Researcher: How does a small helical binder grip a surface made largely of methionines and aromatic rings, with acidic residues scattered among them? That is the problem posed by the strands and loops of this site, on a DUF1579 domain-containing protein from Bacteroidota.

The target sequence is: MKKMYTLALLAVGMLSFNANAQTEEEKAWMAYMTPGQQHQLLAEETGNWDCEMKFWMVPGAPPETYKSVADIKMVMGGRYQESRYSGSMMGMPFEGLSTVAYDNAAKKFISTWVDNMGTGMMVMYGNLSKDGKTITFNGEMTDPMTGKPCKVREVYTIVDKNTRKLEMFDTKDGKEVKSMEIVMKRRA

The starting minibinder is: MFFEIMKAVFKYLLKILGIDKITDDEQYRYVRRQWIKAMHAIYNGDRDELQRVFDEARRHRRR

In silico complex, binder last:
Amino acid sequence: MKKMYTLALLAVGMLSFNANAQTEEEKAWMAYMTPGQQHQLLAEETGNWDCEMKFWMVPGAPPETYKSVADIKMVMGGRYQESRYSGSMMGMPFEGLSTVAYDNAAKKFISTWVDNMGTGMMVMYGNLSKDGKTITFNGEMTDPMTGKPCKVREVYTIVDKNTRKLEMFDTKDGKEVKSMEIVMKRRA
Amino acid sequence: MFFEIMKAVFKYLLKILGIDKITDDEQYRYVRRQWIKAMHAIYNGDRDELQRVFDEARRHRRR
């Protein structure tokens, strides 16, 4: 009786070990390809938003203020957020496109931006804060004056269900200066 | 990038005007007028207008 149970436990242990080895790659594939909580967070932004955009050309001076509308949706089976911005800046038509991913393997948000006044792309990486209310993005874009990369930092805040805030900080000569703010309000 | 061009042109205008730091509202309004003209010229691909804006800024510095 004891010897038979001992052999059965060893056999079960060996089967469990083989099953674990065989499923490790499957677990990795499933985790990588399956939308999760971070993709649900992105999906909560689906809809139309009124955006007030503020740009500080001079610290301490009143900002230059413009308005746009954002149309936000999930694509590719809920894996990517696409946002289209349209409006007017300085009386000229403005449009921008943003794509946001969450890479389940790398465990990072990836954000890109393009618009109608350039040929480059801003690429930023970020993580959700412990309280789930902010994402701090860090990345680079090309400085149009030098052709060289410059660092950018963006703080994205979930203020409430119907309000988002985005703040951008420029870094020049080791100093960080807030240069832009967008407050987004969900359209009724 | 629209915002990066905004910053670049504004900074360039300050440079050619010889302004290290904007000190009052009238100075800001002057720079802003030139900046908006330059941005429109860039947007429309109007090289002659862009040159005229920058030439005027250089003359203003030398007044």
């Amino acid at each position: 009786m004891k010897k038979m149970y001992t052999l059965a436990l060893l056999a079960v242990g060996m089967l469990s070990f083989n099953a674990n080895a065989q499923t490790e790659e499957e677990k990795a594939w499933m985790a990588y390809m399956t939308p999760g909580q971070q993709h649900q967070l992105l999906a909560e932004e689906t809809g139309n938003w009124d955006c007030e955009m503020k740009f500080w050309m001079v610290p301490g001076a009143p900002p230059e203020t413009y308005k746009s509308v954002a149309d936000i949706k999930m694509v590719m089976g809920g894996r990517y957020q696409e946002s289209r911005y349209s409006g007017s800046m300085m009386g000229m038509p403005f449009e921008g496109l943003s794509t946001v991913a969450y890479d389940n393997a790398a465990k990072k948000f990836i954000s890109t931006w393009v618009d109608n006044m350039g040929t480059g792309m801003m690429v930023m990486y970020g993580n959700l804060s412990k309280d789930g209310k902010t994402i701090t993005f860090n990345g680079e874009m090309t400085d149009p004056m030098t052709g060289k990369p410059c660092k950018v930092r963006e703080v994205y805040t979930i203020v409430d269900k119907n309000t988002r805030k985005l703040e951008m900080f420029d870094t020049k000569d080791g100093k960080e200066v807030k240069s832009m703010e967008i407050v987004m309000k969900r359209r009724a | 990038m629209f915002f990066e061009i905004m910053k670049a042109v504004f900074k360039y205008l300050l440079k050619i005007l010889g302004i290290d730091k904007i000190t009052d509202d009238e100075q800001y309004r002057y720079v802003r007028r030139q900046w908006i003209k330059a941005m429109h010229a860039i947007y429309n691909g109007d090289r002659d207008e862009l040159q005229r804006v920058f030439d005027e800024a250089r003359r203003h510095r030398r007044r």

Modeller: All structures and binding effects here are model predictions, so experiments might show something different. Each candidate is compared with the incumbent, the best design so far.

Researcher: True or false: A8G, in the binder's first helix, weakens predicted binding.

Modeller: False; it barely shifts. A8 rests against the target's M145, and glycine, lacking the methyl group, only grazes it. That contact seems to count for little. The starting design remains the incumbent.

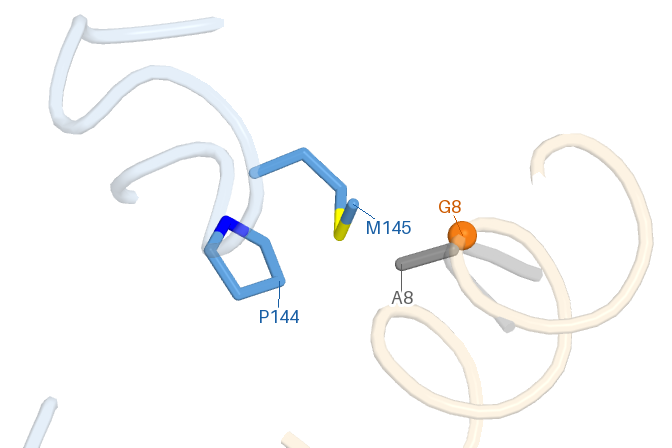
The A8G change beside the target's P144 and M145, with the old side chain gray, the new one orange and target residues blue. The close-ups each come from a single predicted structure, whose polar contacts are dashed; the text goes by what most predictions agree on, which may be fewer bonds.

Researcher: Does E4Y+M6Y+Y43V, spanning both helices, make a better binder?

Modeller: No, a far worse one by prediction. Y4 keeps the target's M141 and P144, but Y6 loses the target's F55 and M57, and V43 loses the hydrogen bond to the target's P93 backbone. The binder shifts, and its M1 loses a backbone hydrogen bond to the target's M117. A rigid ring may fit poorly where flexible M6 sits, though no change is isolated.

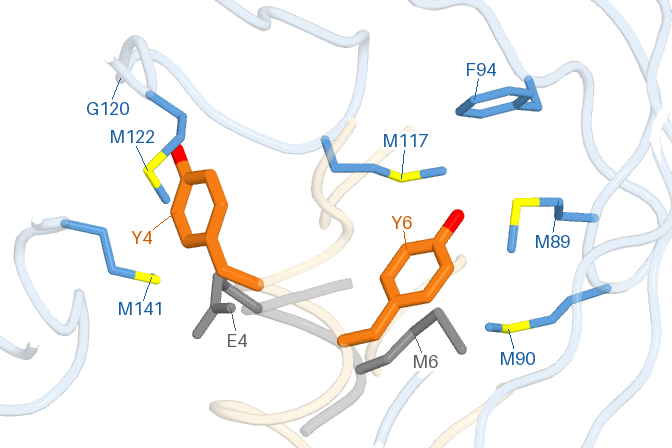
M6Y and E4Y among the target's M89, M90, M117 and M141.

Researcher: Tighter or looser binding after F3L+K7E+R32F?

Modeller: Much looser, in the model. In the first helix, L3 keeps the target's F55 but gives up S179 and M180, while E7 replaces a salt bridge to the target's D170 with a like charge nearby. In the second, F32 still touches the target's E64 but cannot pair with its charge. Repulsion is a plausible contributor, but the blame cannot be divided.

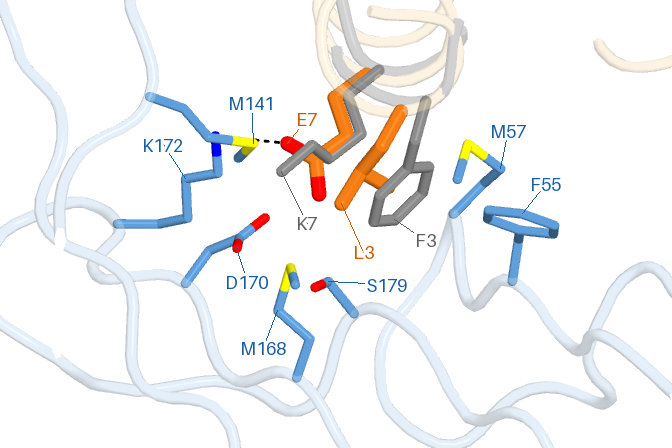
F3L and K7E near the target's F55, M141 and D170.

Researcher: True or false: A8V+F10N+H40S makes this a weaker binder.

Modeller: True, predicted binding falls sharply. V8 still meets the target's M145. N10, in the first helix, trades contact with the target's V58 for F55 and a hydrogen bond to the M57 backbone. S40, in the second, loses histidine's hydrogen bond to the target's M90 backbone and hardly reaches M92. Either that loss or a polar amide on a greasy patch could be costly.

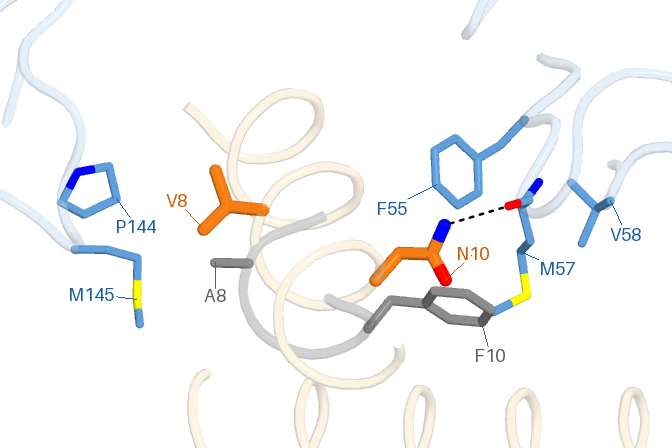
F10N and A8V with the target's F55, M57, V58 and M145.

Researcher: Does R32K improve the binder?

Modeller: No, its computed binding is much the same. Lysine is also long and positive, and it preserves both the packing and the salt bridge with the target's E64.

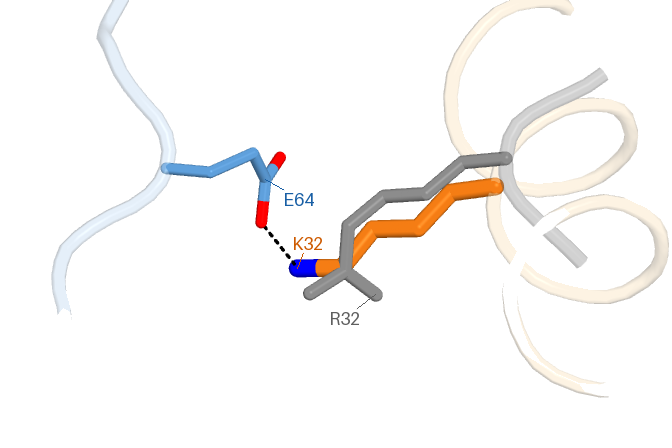
R32K next to the target's E64.

Researcher: Tighter or looser after F10I?

Modeller: Neither, the model says. F10 lies against the target's M57 and V58, while the smaller isoleucine reaches only V58. The binder's F3 picks up M57, which may compensate.

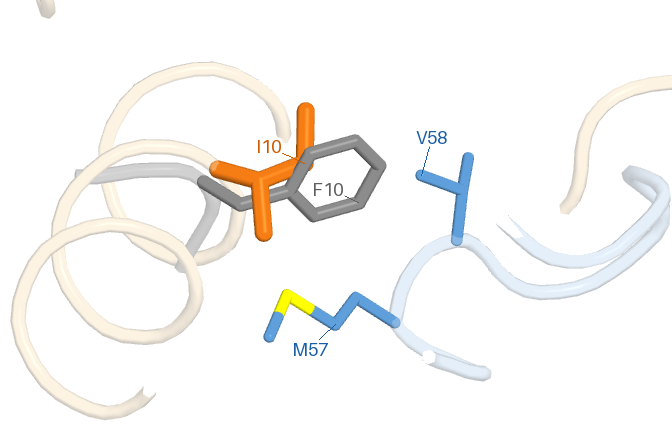
F10I beside the target's M57 and V58.

Researcher: True or false: I5R, in the first helix, weakens the binder.

Modeller: True, it is predicted to be weaker. I5 nestles against the target's M117 and P144. Arginine keeps M117 and forms a salt bridge with the target's D115, but loses P144, and the binder's M1 loses its backbone bond to M117. The new charge pair apparently cannot repay the disturbance at the N-terminus.

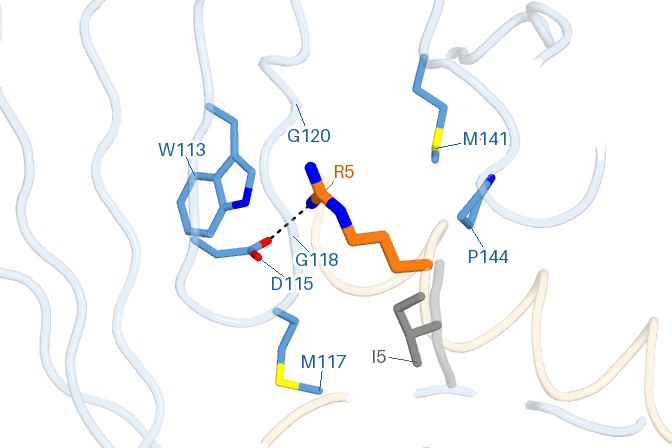
I5R among the target's D115, M117 and P144.

Researcher: Does F10W make a better binder?

Modeller: No, it is no different in the prediction. The larger ring covers the same target residues, M57 and V58, so the extra bulk seems to find nothing new to hold.

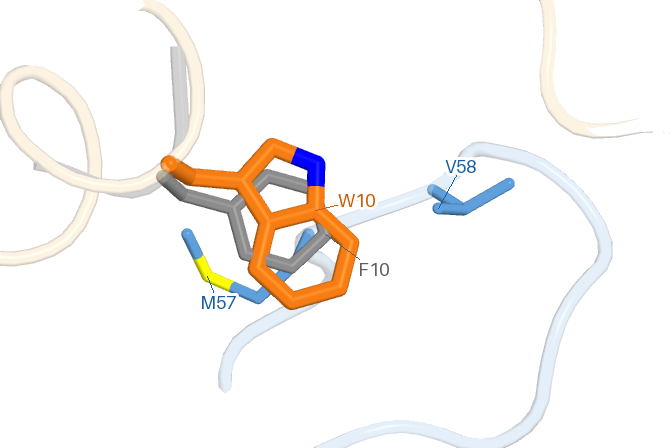
F10W against the target's M57 and V58.

Researcher: Tighter or looser with F10M?

Modeller: Neither, really, as modelled. Methionine also keeps the target's M57 and V58, suggesting that this position accepts varied hydrophobic shapes and needs no ring.

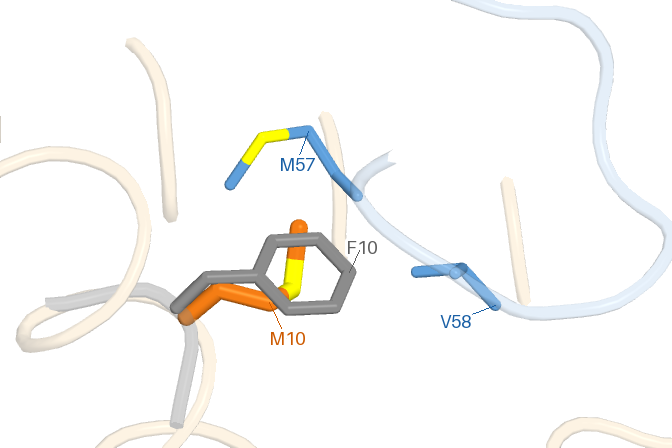
F10M alongside the target's M57 and V58.

Researcher: True or false: M6L makes the binder weaker.

Modeller: True, predicted binding drops. From the first helix, M6 reaches the target's F55, M57, M89 and M90. Leucine retains only F55 and M90, and the backbone bond from the binder's M1 to the target's M117 disappears. Both side chains are greasy, so methionine's unbranched reach is probably what matters.

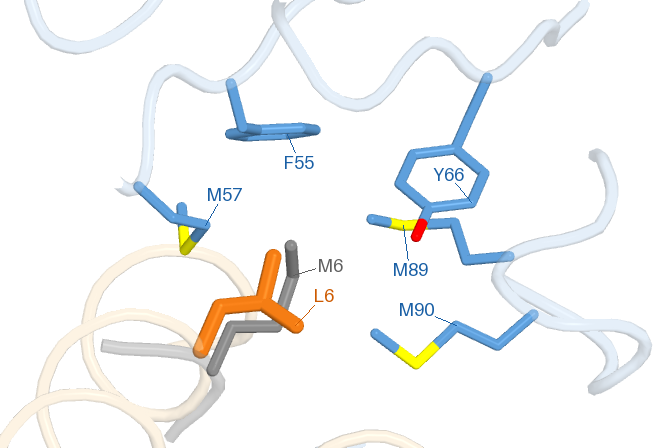
M6L amid the target's F55, M57, M89 and M90.

Researcher: Does F3H+E4D+I22N improve things?

Modeller: No, the computed result is about level. H3 keeps phenylalanine's contacts with the target's F55, S179 and M180, perhaps because it too is a flat ring. D4 stays against the target's M141 and P144. N22, in the binder's loop, gives up only a glancing touch on the target's V58. The starting design is still the incumbent.

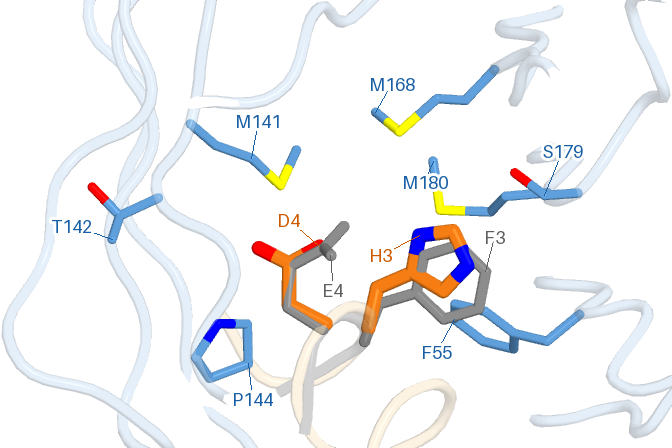
F3H and E4D near the target's F55, M141, P144, S179 and M180.

Researcher: Tighter or looser after M1S, at the binder's N-terminus?

Modeller: Tighter, by prediction, and it becomes the incumbent. Serine sheds methionine's packing against the target's G120, M121, M122 and M141 but keeps the backbone bond to M117. The binder's F2 gains its own backbone bond to M117 and contact with the target's M92, while the binder's F3 reaches M141. A small first residue may let its neighbours settle in more closely.

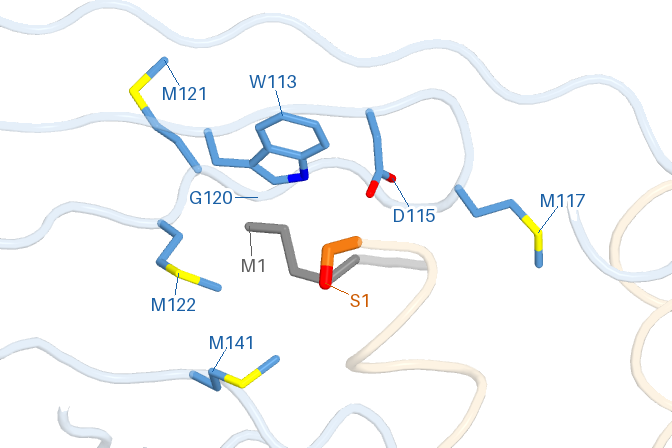
M1S by the target's M117, G120, M121, M122 and M141.

Researcher: True or false: adding F2W+I5V+Y12K, all in the first helix, weakens binding.

Modeller: False, predicted binding strengthens, and this candidate takes over as incumbent. W2 keeps the target's M89, M92, F94 and M117 and the backbone bond to D115. It loses the backbone bond to M117, but adds packing on D115 and a hydrogen bond to the target's N116. V5 keeps M117 without P144, and K12 gives up tyrosine's contact with the target's M145. Tryptophan's broad ring and hydrogen-bond donor could explain the gain, but the changes come together, so none can claim it.

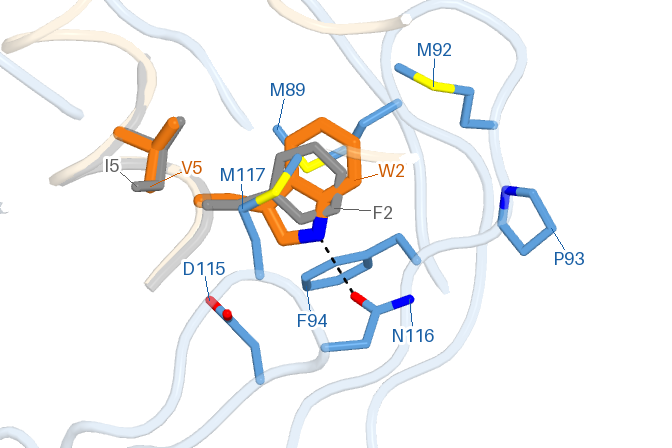
F2W and I5V with the target's M89, M92, F94, D115, N116 and M117.

Researcher: Does K21E+R33D+Y43A make a better binder?

Modeller: No, the prediction hardly moves. Binder positions 21, in the loop, and 33, in the second helix, have no lasting target contact with either charge. A43 keeps the target's M92 but loses M117 and P93, hydrogen bond included. Tyrosine looks dispensable in this combination.

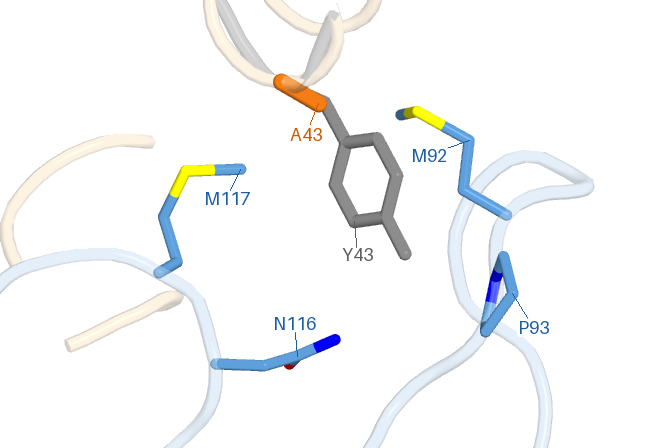
Y43A near the target's M92, P93 and M117.

Researcher: Tighter or looser with Y43M?

Modeller: Neither, in the model. Methionine holds the target's M92 and M117 without the bond to P93, again suggesting that this bond adds little. The incumbent keeps Y43.

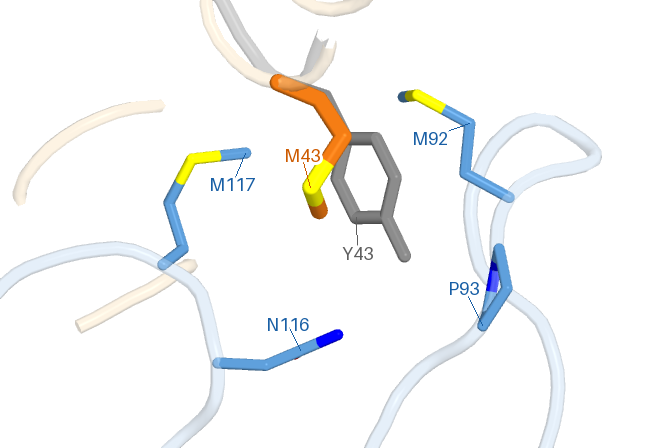
Y43M beside the target's M92, P93 and M117.

Researcher: True or false: A8S weakens the binder.

Modeller: False; computed binding stays about where it is. In the incumbent, A8 touches the target's P144 and M145, and serine retains only P144. As with glycine, a small replacement seems to be tolerated.

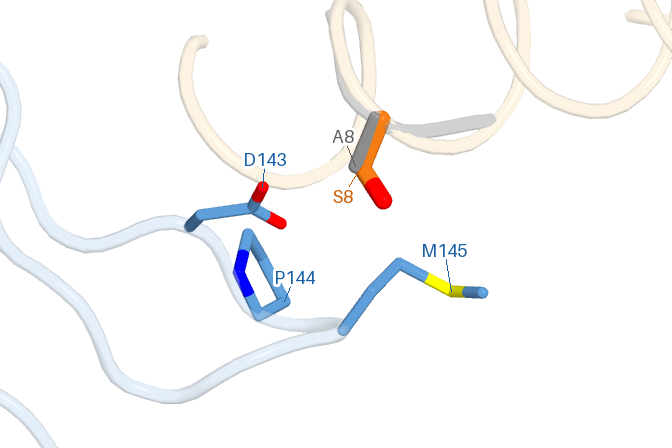
A8S next to the target's D143, P144 and M145.

Researcher: Does E4A+R32F+M39K improve the binder?

Modeller: No, it is predicted to be far worse. In the incumbent, E4 lies against the target's M141, T142 and P144 and hydrogen-bonds to the T142 backbone. R32 pairs with the target's E64, and M39, in the second helix, rests on the target's M90. The changes remove polar partners and put a charge at a greasy contact. But the model cannot place this candidate reliably, so there are no new contacts to explain the loss.

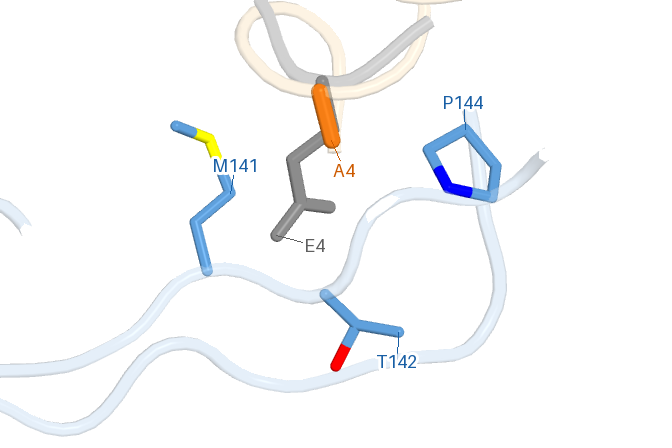
E4A with the target's M141, T142 and P144.

Researcher: Tighter or looser after R32A?

Modeller: Neither, by prediction. Alanine loses the salt bridge and all steady contact with the target's E64, at no evident cost. Losing that bridge therefore seems insufficient to explain the poor candidates containing R32F, although the ring itself might still be unwelcome.

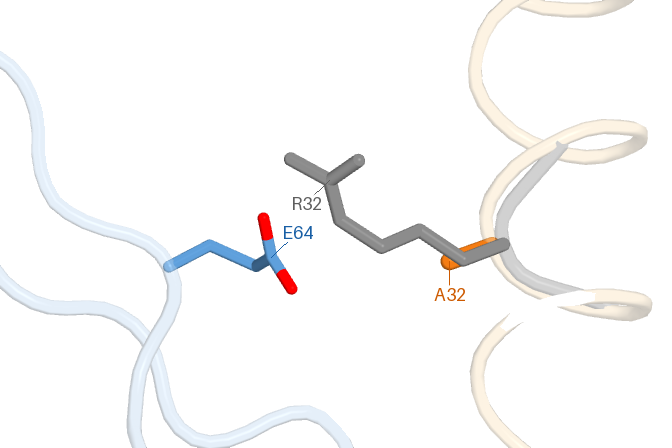
R32A near the target's E64.

Researcher: Which design comes out best overall?

Modeller: The incumbent carrying M1S+F2W+I5V+Y12K, which is predicted to bind better than the start, with a confidently modelled interface.

Its sequence is: SWFEVMKAVFKKLLKILGIDKITDDEQYRYVRRQWIKAMHAIYNGDRDELQRVFDEARRHRRR

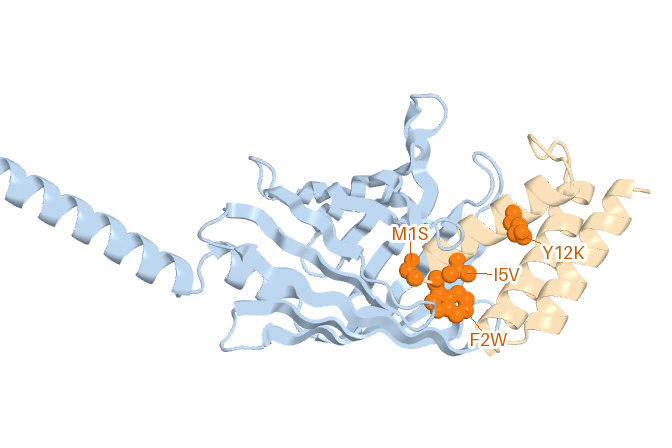
The whole final complex, with the target pale blue, the binder pale orange and side chains that differ from the start as orange spheres.

Researcher: So what does this target want from a binder?

Modeller: The predictions favor a closely seated N-terminus and first helix. At binder position 1, that means a small serine whose backbone bonds to the target's M117. They favor a large aromatic at 2 against the target's M89, M92 and F94, a flat ring at 3 by F55, a compact hydrophobic residue at 5 on M117, and methionine at 6 reaching across F55, M57, M89 and M90.

The best design also has an acid at 4, and K7 and K11 paired with the target's D170 and D143. Its W35, M39 and H40 surround the target's M90. None of these is tested alone. Binder position 10 accepts varied hydrophobic residues and 8 accepts small ones, while 32 and 43 can give up their polar contacts.

The predictions argue against leucine at 6 and arginine at 5, both of which unseat the N-terminal backbone bond. Less certainly, since the evidence comes from combined changes, they discourage an acid facing the target's D170, charged or polar residues at binder positions 10 and 39, and shortening H40.